Side-chain substitutions in a minibinder against 3-dehydroquinate dehydratase

The surface that this binder covered on 3-dehydroquinate dehydratase was the exposed edge of a beta sheet, with helices on either side. The binder, a 94-residue miniprotein, laid its first strand along that edge and set its first and second helices against the two flanks.

Here is the target: MRITVVNGPNLNMLGKRESGFYGTFTLADLEKAILDHVKGRAEVAFYQSNHEGEIITYLQNLGENDRLILNAASLTHTSIGIRDALNATKVPFVEVHISNVYAREEFRQKSYLSDIARGVIAGLGADGYLAAADYFIRNQK

And here is the starting binder: SEPERKLRAYAPIFRFVERAELPMFVVVRDGGYLLAAFRDPESPLPYLPLAVRADTPEERRRKLRALQEIAAEIAKGRLSIDNLAAIQAILDRR

Co-folded model of the target and the binder:
């Protein structure tokens, strides 16, 4: 089993701007936290892009042994293309949001991905990725 | 019971919910259930776990949307996690 973590637009800026609750916690810090948490119980891969097409192509190349932790960021609310890639590959995935998107603008309450996901985790910060990883480790199907 | 056993099996994942200092939401699929946890730090409850039966893809989509609406209402302070009647009313729509 390989846990594949995909982060969408603007997540490369985590900790590099004054973003309130997260301070100086970077994408590299997140990746380290995930690796430390998984501790060799699964292989882990990371990918981040600001470009919908790059994310779509990356998802299309996932295999049967992949379990996806997906934070598609703004593309969660806009991308039928990502939805179609997930449906075509049938990769099991958990949708993750660092913030509680349900407490933000009304248009962030709509997800094109949630109804085909294995789970949705919002508002846990980095812990949402750890919880998603534990979900896949406990539910190896 | 099966729903109670499934909720207990997910307790290690729902432990992340207990630590949250902000309103938050987790839902996972397991068989014919959606297993959810809601946290509202303003509530005296540590969190609210729910097991929701959904036997068809359409029912699963409908109940997932209801759970997401519940999360939004809690986060905006319009719904308390101890108001089970209001929560059930949202789950029972359509």
């Amino acid at each position: 089993m390989r846990i594949t973590v995909v982060n969408g637009p603007n997540l490369n800026m985590l900790g590099k701007r004054e973003s309130g609750f997260y301070g100086t916690f970077t994408l590299a810090d997140l990746e380290k936290a995930i690796l430390d948490h998984v501790k060799g119980r699964a292989e882990v891969a990371f990918y981040q892009s600001n470009h919908e097409g790059e994310i779509i192509t990356y998802l299309q190349n996932l295999g049967e042994n992949d379990r996806l932790i997906l934070n598609a960021a703004s593309l969660t609310h806009t991308s039928i293309g990502i939805r179609d890639a997930l449906n075509a590959t049938k990769v099991p995935f958990v949708e993750v949001h660092i913030s509680n998107v349900y407490a933000r603008e009304e248009f962030r309450q709509k997800s094109y991905l949630s109804d085909i996901a294995r789970g949705v985790i919002a508002g846990l910060g980095a812990d949402g990725y750890l919880a998603a990883a534990d979900y896949f480790i406990r539910n190896q199907k | 019971s099966e729903p109670e056993r499934k909720l207990r099996a997910y307790a290690p994942i729902f432990r992340f919910v207990e630590r949250a200092e902000l309103p938050m939401f987790v839902v996972v699929r397991d068989g014919g259930y959606l297993l959810a946890a809601f946290r509202d730090p303003e509530s005296p409850l540590p969190y609210l776990p729910l097991a929701v039966r959904a036997d068809t893809p359409e029912e699963r989509r409908r109940k997932l949307r209801a759970l997401q609406e519940i999360a939004a209402e809690i986060a905006k302070g319009r719904l308390s996690i101890d108001n089970l009647a209001a929560i059930q009313a949202i789950l029972d729509r359509r």

All the structures and binding outcomes we will discuss were computational estimates, and none was measured. Each variant was compared with the best design up to that point, which we will call the parent.

1. We begin in the binder's first helix with Tyr10 to Leu. The tyrosine rested against target Tyr135 and hydrogen-bonded to Asn139. With leucine swapped in, the design ended up a weaker predicted binder. Leu10 found no lasting contact, and binder Ile13 and Arg29 lost contacts too. The long aromatic side chain probably reached a surface that leucine could not.

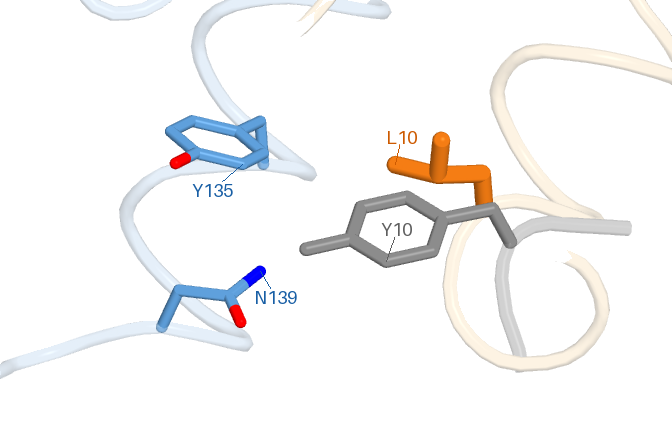
Tyr10 to Leu near target Tyr135 and Asn139, with the old side chain gray, the new one orange and target residues blue. In every panel, a dashed line is a polar contact in that particular model; the text goes by what most predictions agree on, which may be fewer bonds.

2. Phe25 to Leu changed the binder's first strand, where the ring lay against target Tyr102 and Val120 while the backbone paired with Ala122. Set against the parent, this variant was predicted to bind far worse. It could not be placed on the target with any confidence, so we can only suspect that the ring helped seat the strand.

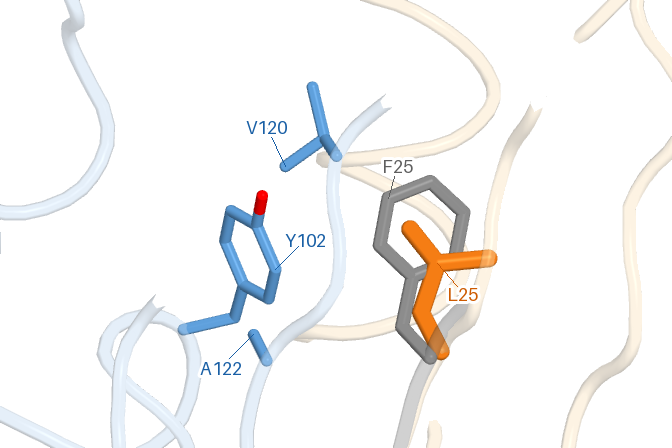
Phe25 to Leu, with target Tyr102, Val120 and Ala122.

3. Arg19 to Met came together with Arg29 to Ile. Arg19, in a binder loop, formed a salt bridge with target Asp127. Arg29, on the strand, lay against target Arg118 and made hydrogen bonds with Ala117, Arg118 and Tyr135. Predicted binding after these substitutions was weaker. Met19 had no stable partner, and Ile29 kept only the packing and backbone bond with Arg118. The lost polar contacts may explain this, though we cannot assign the cost to either site.

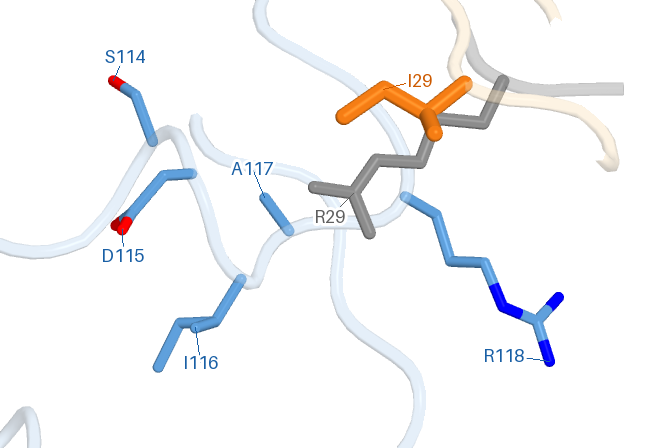
Arg29 to Ile, with target residues Ser114 through Arg118.

4. Pro12 to Glu replaced a residue in the binder's first helix that only grazed target Arg138. What it did, basically, was reduce predicted binding. The glutamate made no persistent contact, the binder shifted, and its Leu64 came away from target Asp115. Proline restricts the backbone, so its contribution may have been to local shape.

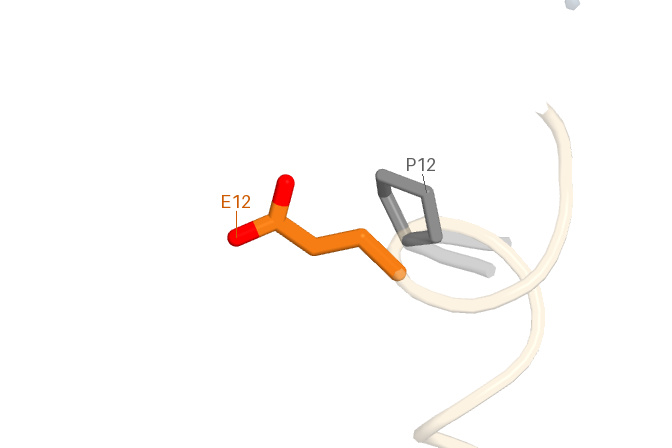
Pro12 to Glu, with the old binder laid onto the new pose.

5. Met24 to Val altered a binder strand residue that sat against target Gly123 and Leu124. Edited this way, the binder was expected to hold the target far more strongly, and it became the parent. Val24 touched the same residues, so the contacts alone did not explain the gain. Beta-branched side chains favor an extended backbone, and valine plausibly steadied the strand for pairing.

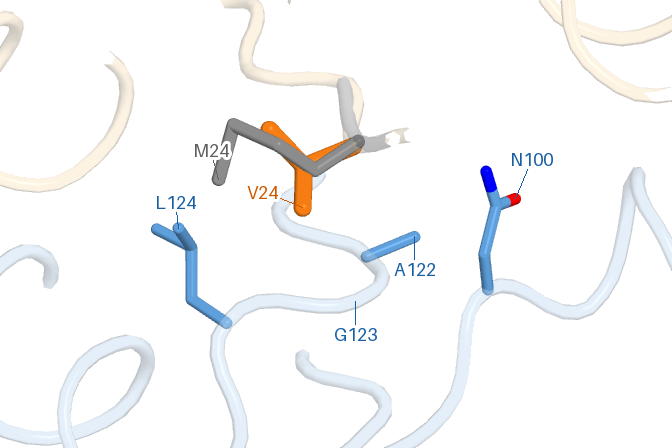
Met24 to Val, with target Asn100, Ala122, Gly123 and Leu124.

6. Farther along that strand came Asp30 to Tyr, where the aspartate just brushed target Asn139. With tyrosine in its place, the binder came out weaker in the prediction. Tyr30 did not settle on the target, although binder Lys76 gained packing on target Ala103. Perhaps a large ring had nowhere useful to go here.

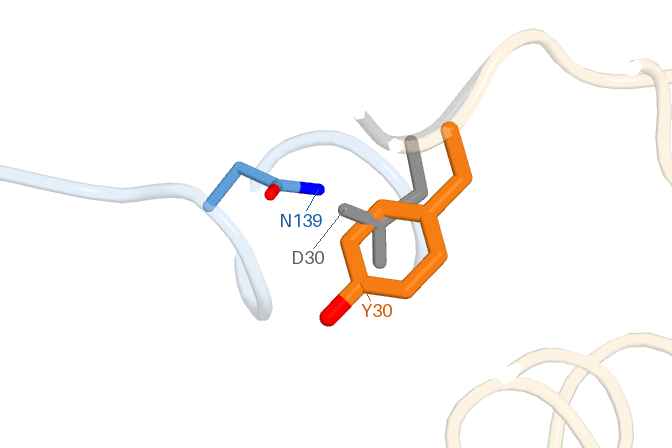
Asp30 to Tyr, with target Asn139.

7. Phe25 to Leu was now made in the parent carrying Val24, where the phenylalanine still met target Tyr102, Val120 and Ala122. Compared with that parent, its computed binding was judged far worse. Leu25 kept the Tyr102 contact and the backbone bond to Ala122, but neither it nor binder Val27 packed against Val120. Leucine seemed a poor stand-in for a broad, flat ring.

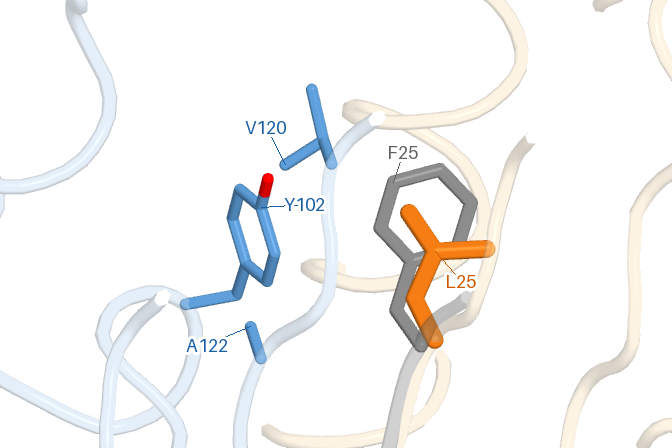
Phe25 to Leu in the Val24 parent, with target Tyr102, Val120 and Ala122.

8. Phe16 to Leu and Gln68 to Arg changed the binder's first and second helices, respectively. Phe16 covered target Leu124, Asp127, Leu130 and Ala131, while Gln68 lay on Tyr102 and hydrogen-bonded to it and to Ser114. Modelled binding afterward was much weaker. Leu16 retained only Ala131. Arg68 stayed on Tyr102 but traded its hydrogen bonds for one to the backbone of target Gln109. Reduced coverage, altered hydrogen bonding or both could have been responsible.

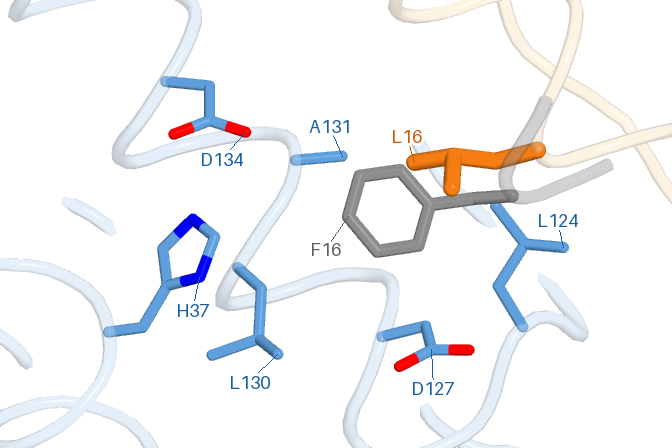
Phe16 to Leu, with target His37, Leu124, Asp127, Leu130, Ala131 and Asp134.

9. Phe16 to Val was paired with Lys76 to Arg. Phe16 covered the patch we just met, and Lys76, in the binder's second helix, bonded to the backbone of target Arg104 and formed a salt bridge with Glu106. What the pair did was cut predicted binding sharply. Val16 scarcely reached target Leu124, and Arg76 kept the backbone bond without the salt bridge. Valine was probably too short, but the change at 76 may also have mattered.

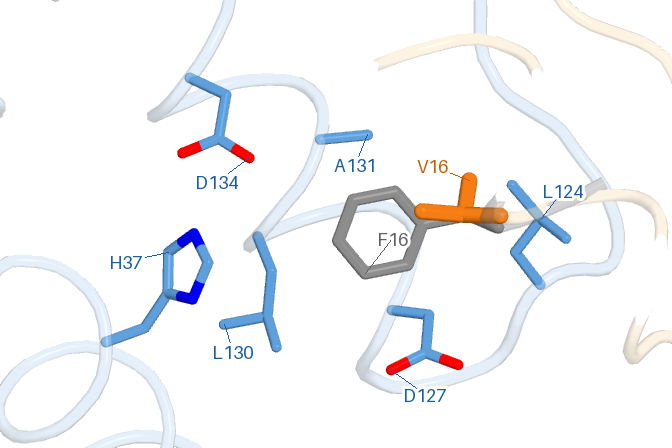
Phe16 to Val, with target His37, Leu124, Asp127, Leu130, Ala131 and Asp134.

10. Ile13 to Arg put a charge where the binder's first helix leaned on target Asp134 and Tyr135. So edited, the binder was predicted to attach less strongly. It adopted a different pose, with Arg13 packing and hydrogen-bonding at target Tyr102 and Gln109, on the opposite flank. That suggested the original arrangement suited a compact, nonpolar residue here, despite the nearby aspartate.

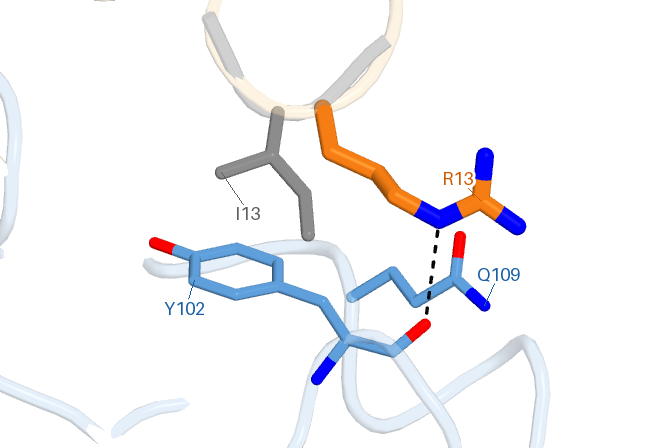
Ile13 to Arg, with target Tyr102 and Gln109 and the old binder laid onto the new pose.

11. Ala9 to Val came with Leu64 to Glu. In the binder's first helix, the Ala9 backbone hydrogen-bonded to target Arg138, and in the second, Leu64 rested on Ser114 and Asp115. With both swapped in, the design ended up a far weaker predicted binder, and no reliable pose emerged. Glutamate may have been repelled by Asp115, or valine may have strained its helix, but the two were never tested apart.

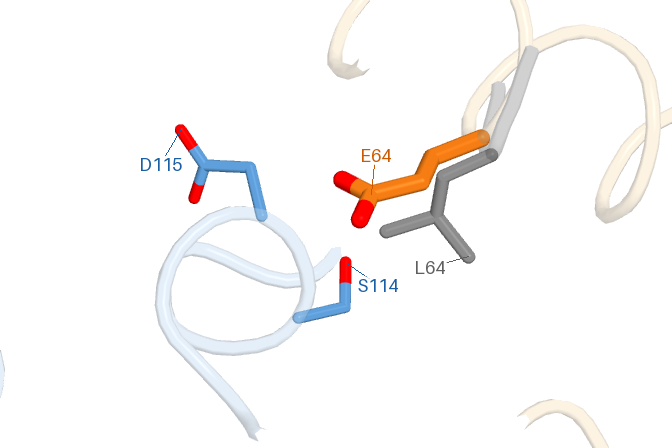
Leu64 to Glu, with target Ser114 and Asp115.

12. Phe16 to Arg and Val17 to Ala changed neighbors in the binder's first helix. Phe16 lay across target Leu124, Asp127, Leu130 and Ala131, and Val17 skimmed Leu124. Weighed against the parent, the variant was predicted to bind better, and both substitutions were carried forward. Arg16 packed on Asp127, Leu130 and Ala131 and formed salt bridges with Asp127 and Asp134, while binder Arg19 gave up its own bridge to Asp127. Ala17 still only skimmed Leu124. Arginine's long stem and charged tip appeared to suit this partly nonpolar, partly acidic patch, although helix-friendly alanine may share the credit.

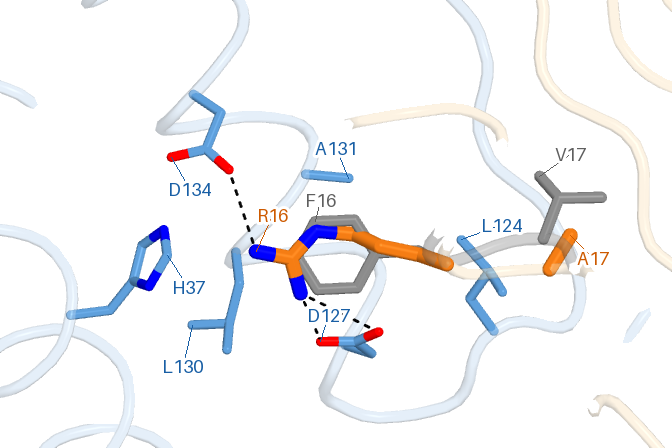
Phe16 to Arg and Val17 to Ala, with target His37, Leu124, Asp127, Leu130, Ala131 and Asp134.

13. Lys76 to Thr replaced the binder lysine that reached target Glu106 and the backbone of Arg104. Computed binding after this substitution was far weaker. Thr76 lost both interactions and made only glancing contact with target Tyr102. A short, neutral side chain presumably lacked the reach and charge for this site, and threonine is also less comfortable in a helix.

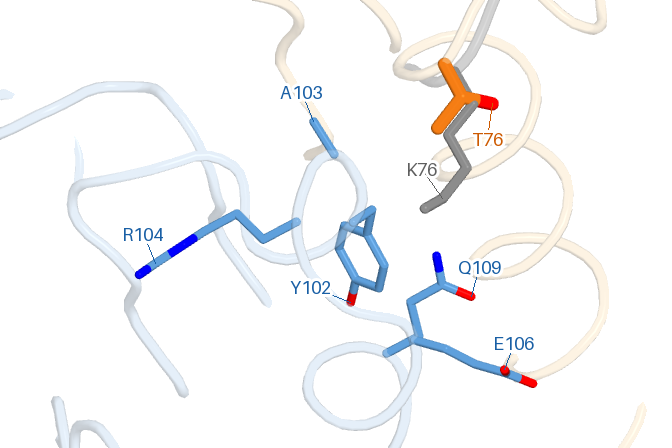
Lys76 to Thr, with target Tyr102, Ala103, Arg104, Glu106 and Gln109.

14. Phe25 to Leu and Val28 to Phe both fell on the binder's first strand. Phe25 met target Tyr102, Val120 and Ala122, and Val28 touched Tyr135. Their combined effect was to reduce predicted binding. Phe28 spread over target Val94, Gly119, Ile121 and Tyr135, but binder Leu25 and Val27 no longer packed on Val120. Given its earlier results, the leucine was the likelier cause.

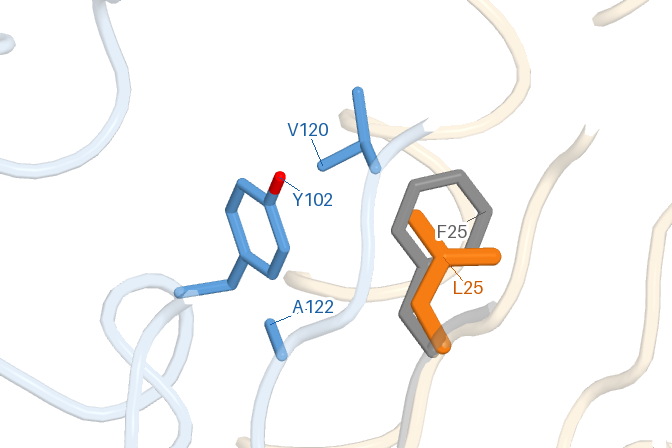
Phe25 to Leu in the double variant, with target Tyr102, Val120 and Ala122.

15. Val28 to Phe was then made alone, replacing the valine that touched target Tyr135. With this substitution the binder was expected to bind more strongly, and it became the parent. Phe28 again reached target Val94, Gly119, Ile121 and Tyr135. That broader packing apparently outweighed the loss of binder Tyr10's contacts with Arg138 and Asn139, and of Phe25's with Val120. The comparison also pointed to Leu25 as the previous variant's liability, for reasons beyond its own missing Val120 contact.

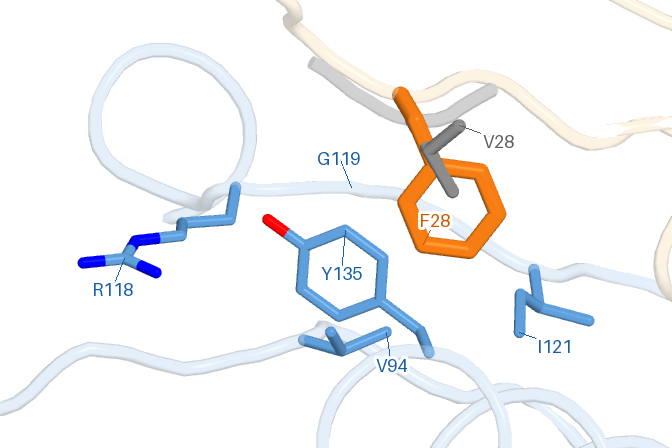
Val28 to Phe, with target Val94, Arg118, Gly119, Ile121 and Tyr135.

16. Arg29 to Tyr was combined with Gln68 to Leu. Binder Arg29 paired its backbone with target Arg118, and Gln68 hydrogen-bonded to Tyr102 and Ser114. With these swapped in, the binder ended up much weaker by prediction. The pose moved, so that Tyr29 paired with target Ala122 and touched Leu124, while Leu68 landed on Ile121, Ala131 and Tyr135. One or both of the original residues probably helped keep the strand in register.

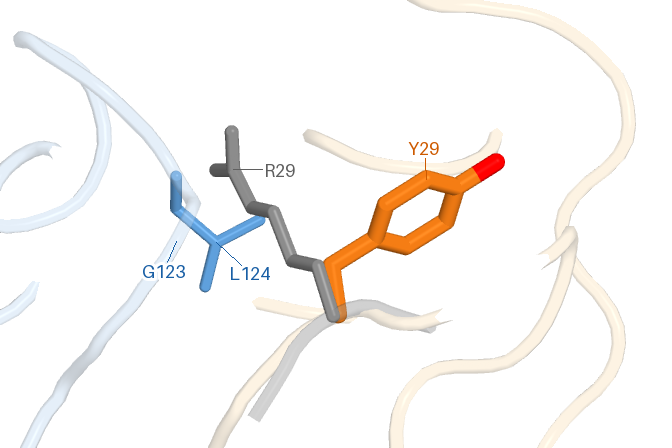
Arg29 to Tyr, with target Gly123 and Leu124 and the old binder laid onto the new pose.

17. Pro12 to Arg returned to the binder proline at the fringe of target Arg138. Against the parent, this variant's predicted binding was judged far worse. Arg12 likewise hardly met Arg138, so the contacts offered little explanation. Like charges may have repelled, but since glutamate also fared poorly here, losing proline's backbone constraint was an inference that fitted both.

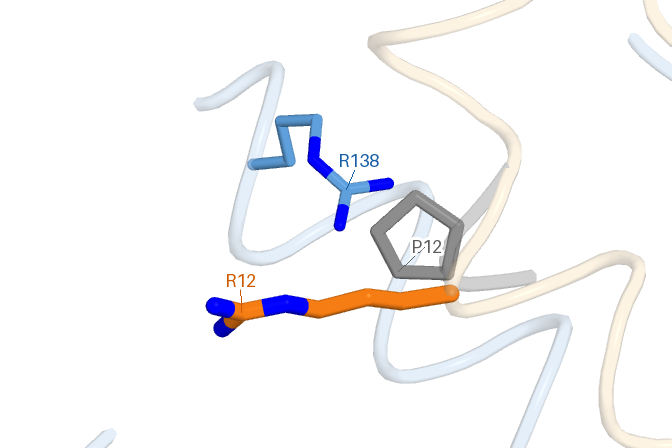
Pro12 to Arg, with target Arg138.

The best design overall was variant 15, carrying Phe16 to Arg, Val17 to Ala, Met24 to Val and Val28 to Phe. Its interface was modelled with confidence, and it was predicted to bind far better than the starting binder.

Here is its sequence: SEPERKLRAYAPIFRRAERAELPVFVVFRDGGYLLAAFRDPESPLPYLPLAVRADTPEERRRKLRALQEIAAEIAKGRLSIDNLAAIQAILDRR

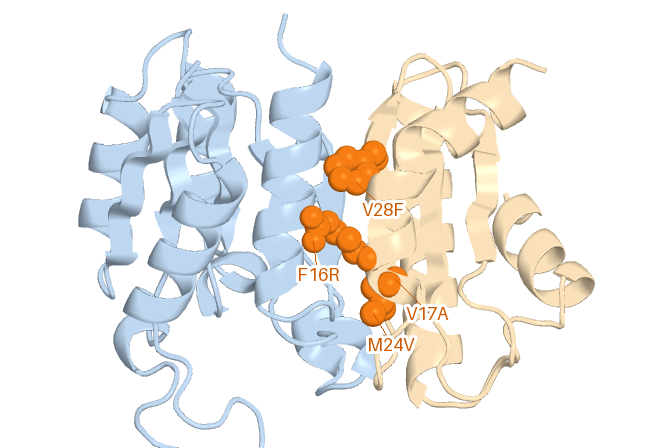
The whole final complex, with the target pale blue, the binder pale orange and the side chains that differ from the start as orange spheres.

So what did this target want from a binder? At the center, the predictions favored a strand whose residues 25, 27 and 29 paired backbone to backbone with target Ala122, Val120 and Arg118. Along it they preferred compact, beta-branched valine at 24, phenylalanine at 25 against target Tyr102, and another phenylalanine at 28 reaching Val94, Ile121 and Tyr135.

In the binder's first helix, they favored aromatic Tyr10 and nonpolar Ile13 against target Tyr135, with proline retained at 12. Arginine at 16, accompanied by alanine at 17, suited the acidic Asp127 and Asp134. In the second helix, they favored long, positive lysine at 76, although in the final model it lay against target Ala103 without its earlier salt bridge. Nonpolar Leu64 and hydrogen-bonding Gln68 also seemed worth keeping, on the evidence of paired substitutions only.

The predictions argued against leucine in place of the rings at binder positions 10 and 25, either charge at 12, arginine at 13, tyrosine at 30 and threonine at 76. Less certainly, they disfavored smaller nonpolar residues at 16 and the replacement of Arg29. Added bulk or charge was favored only where the target offered a matching surface within reach.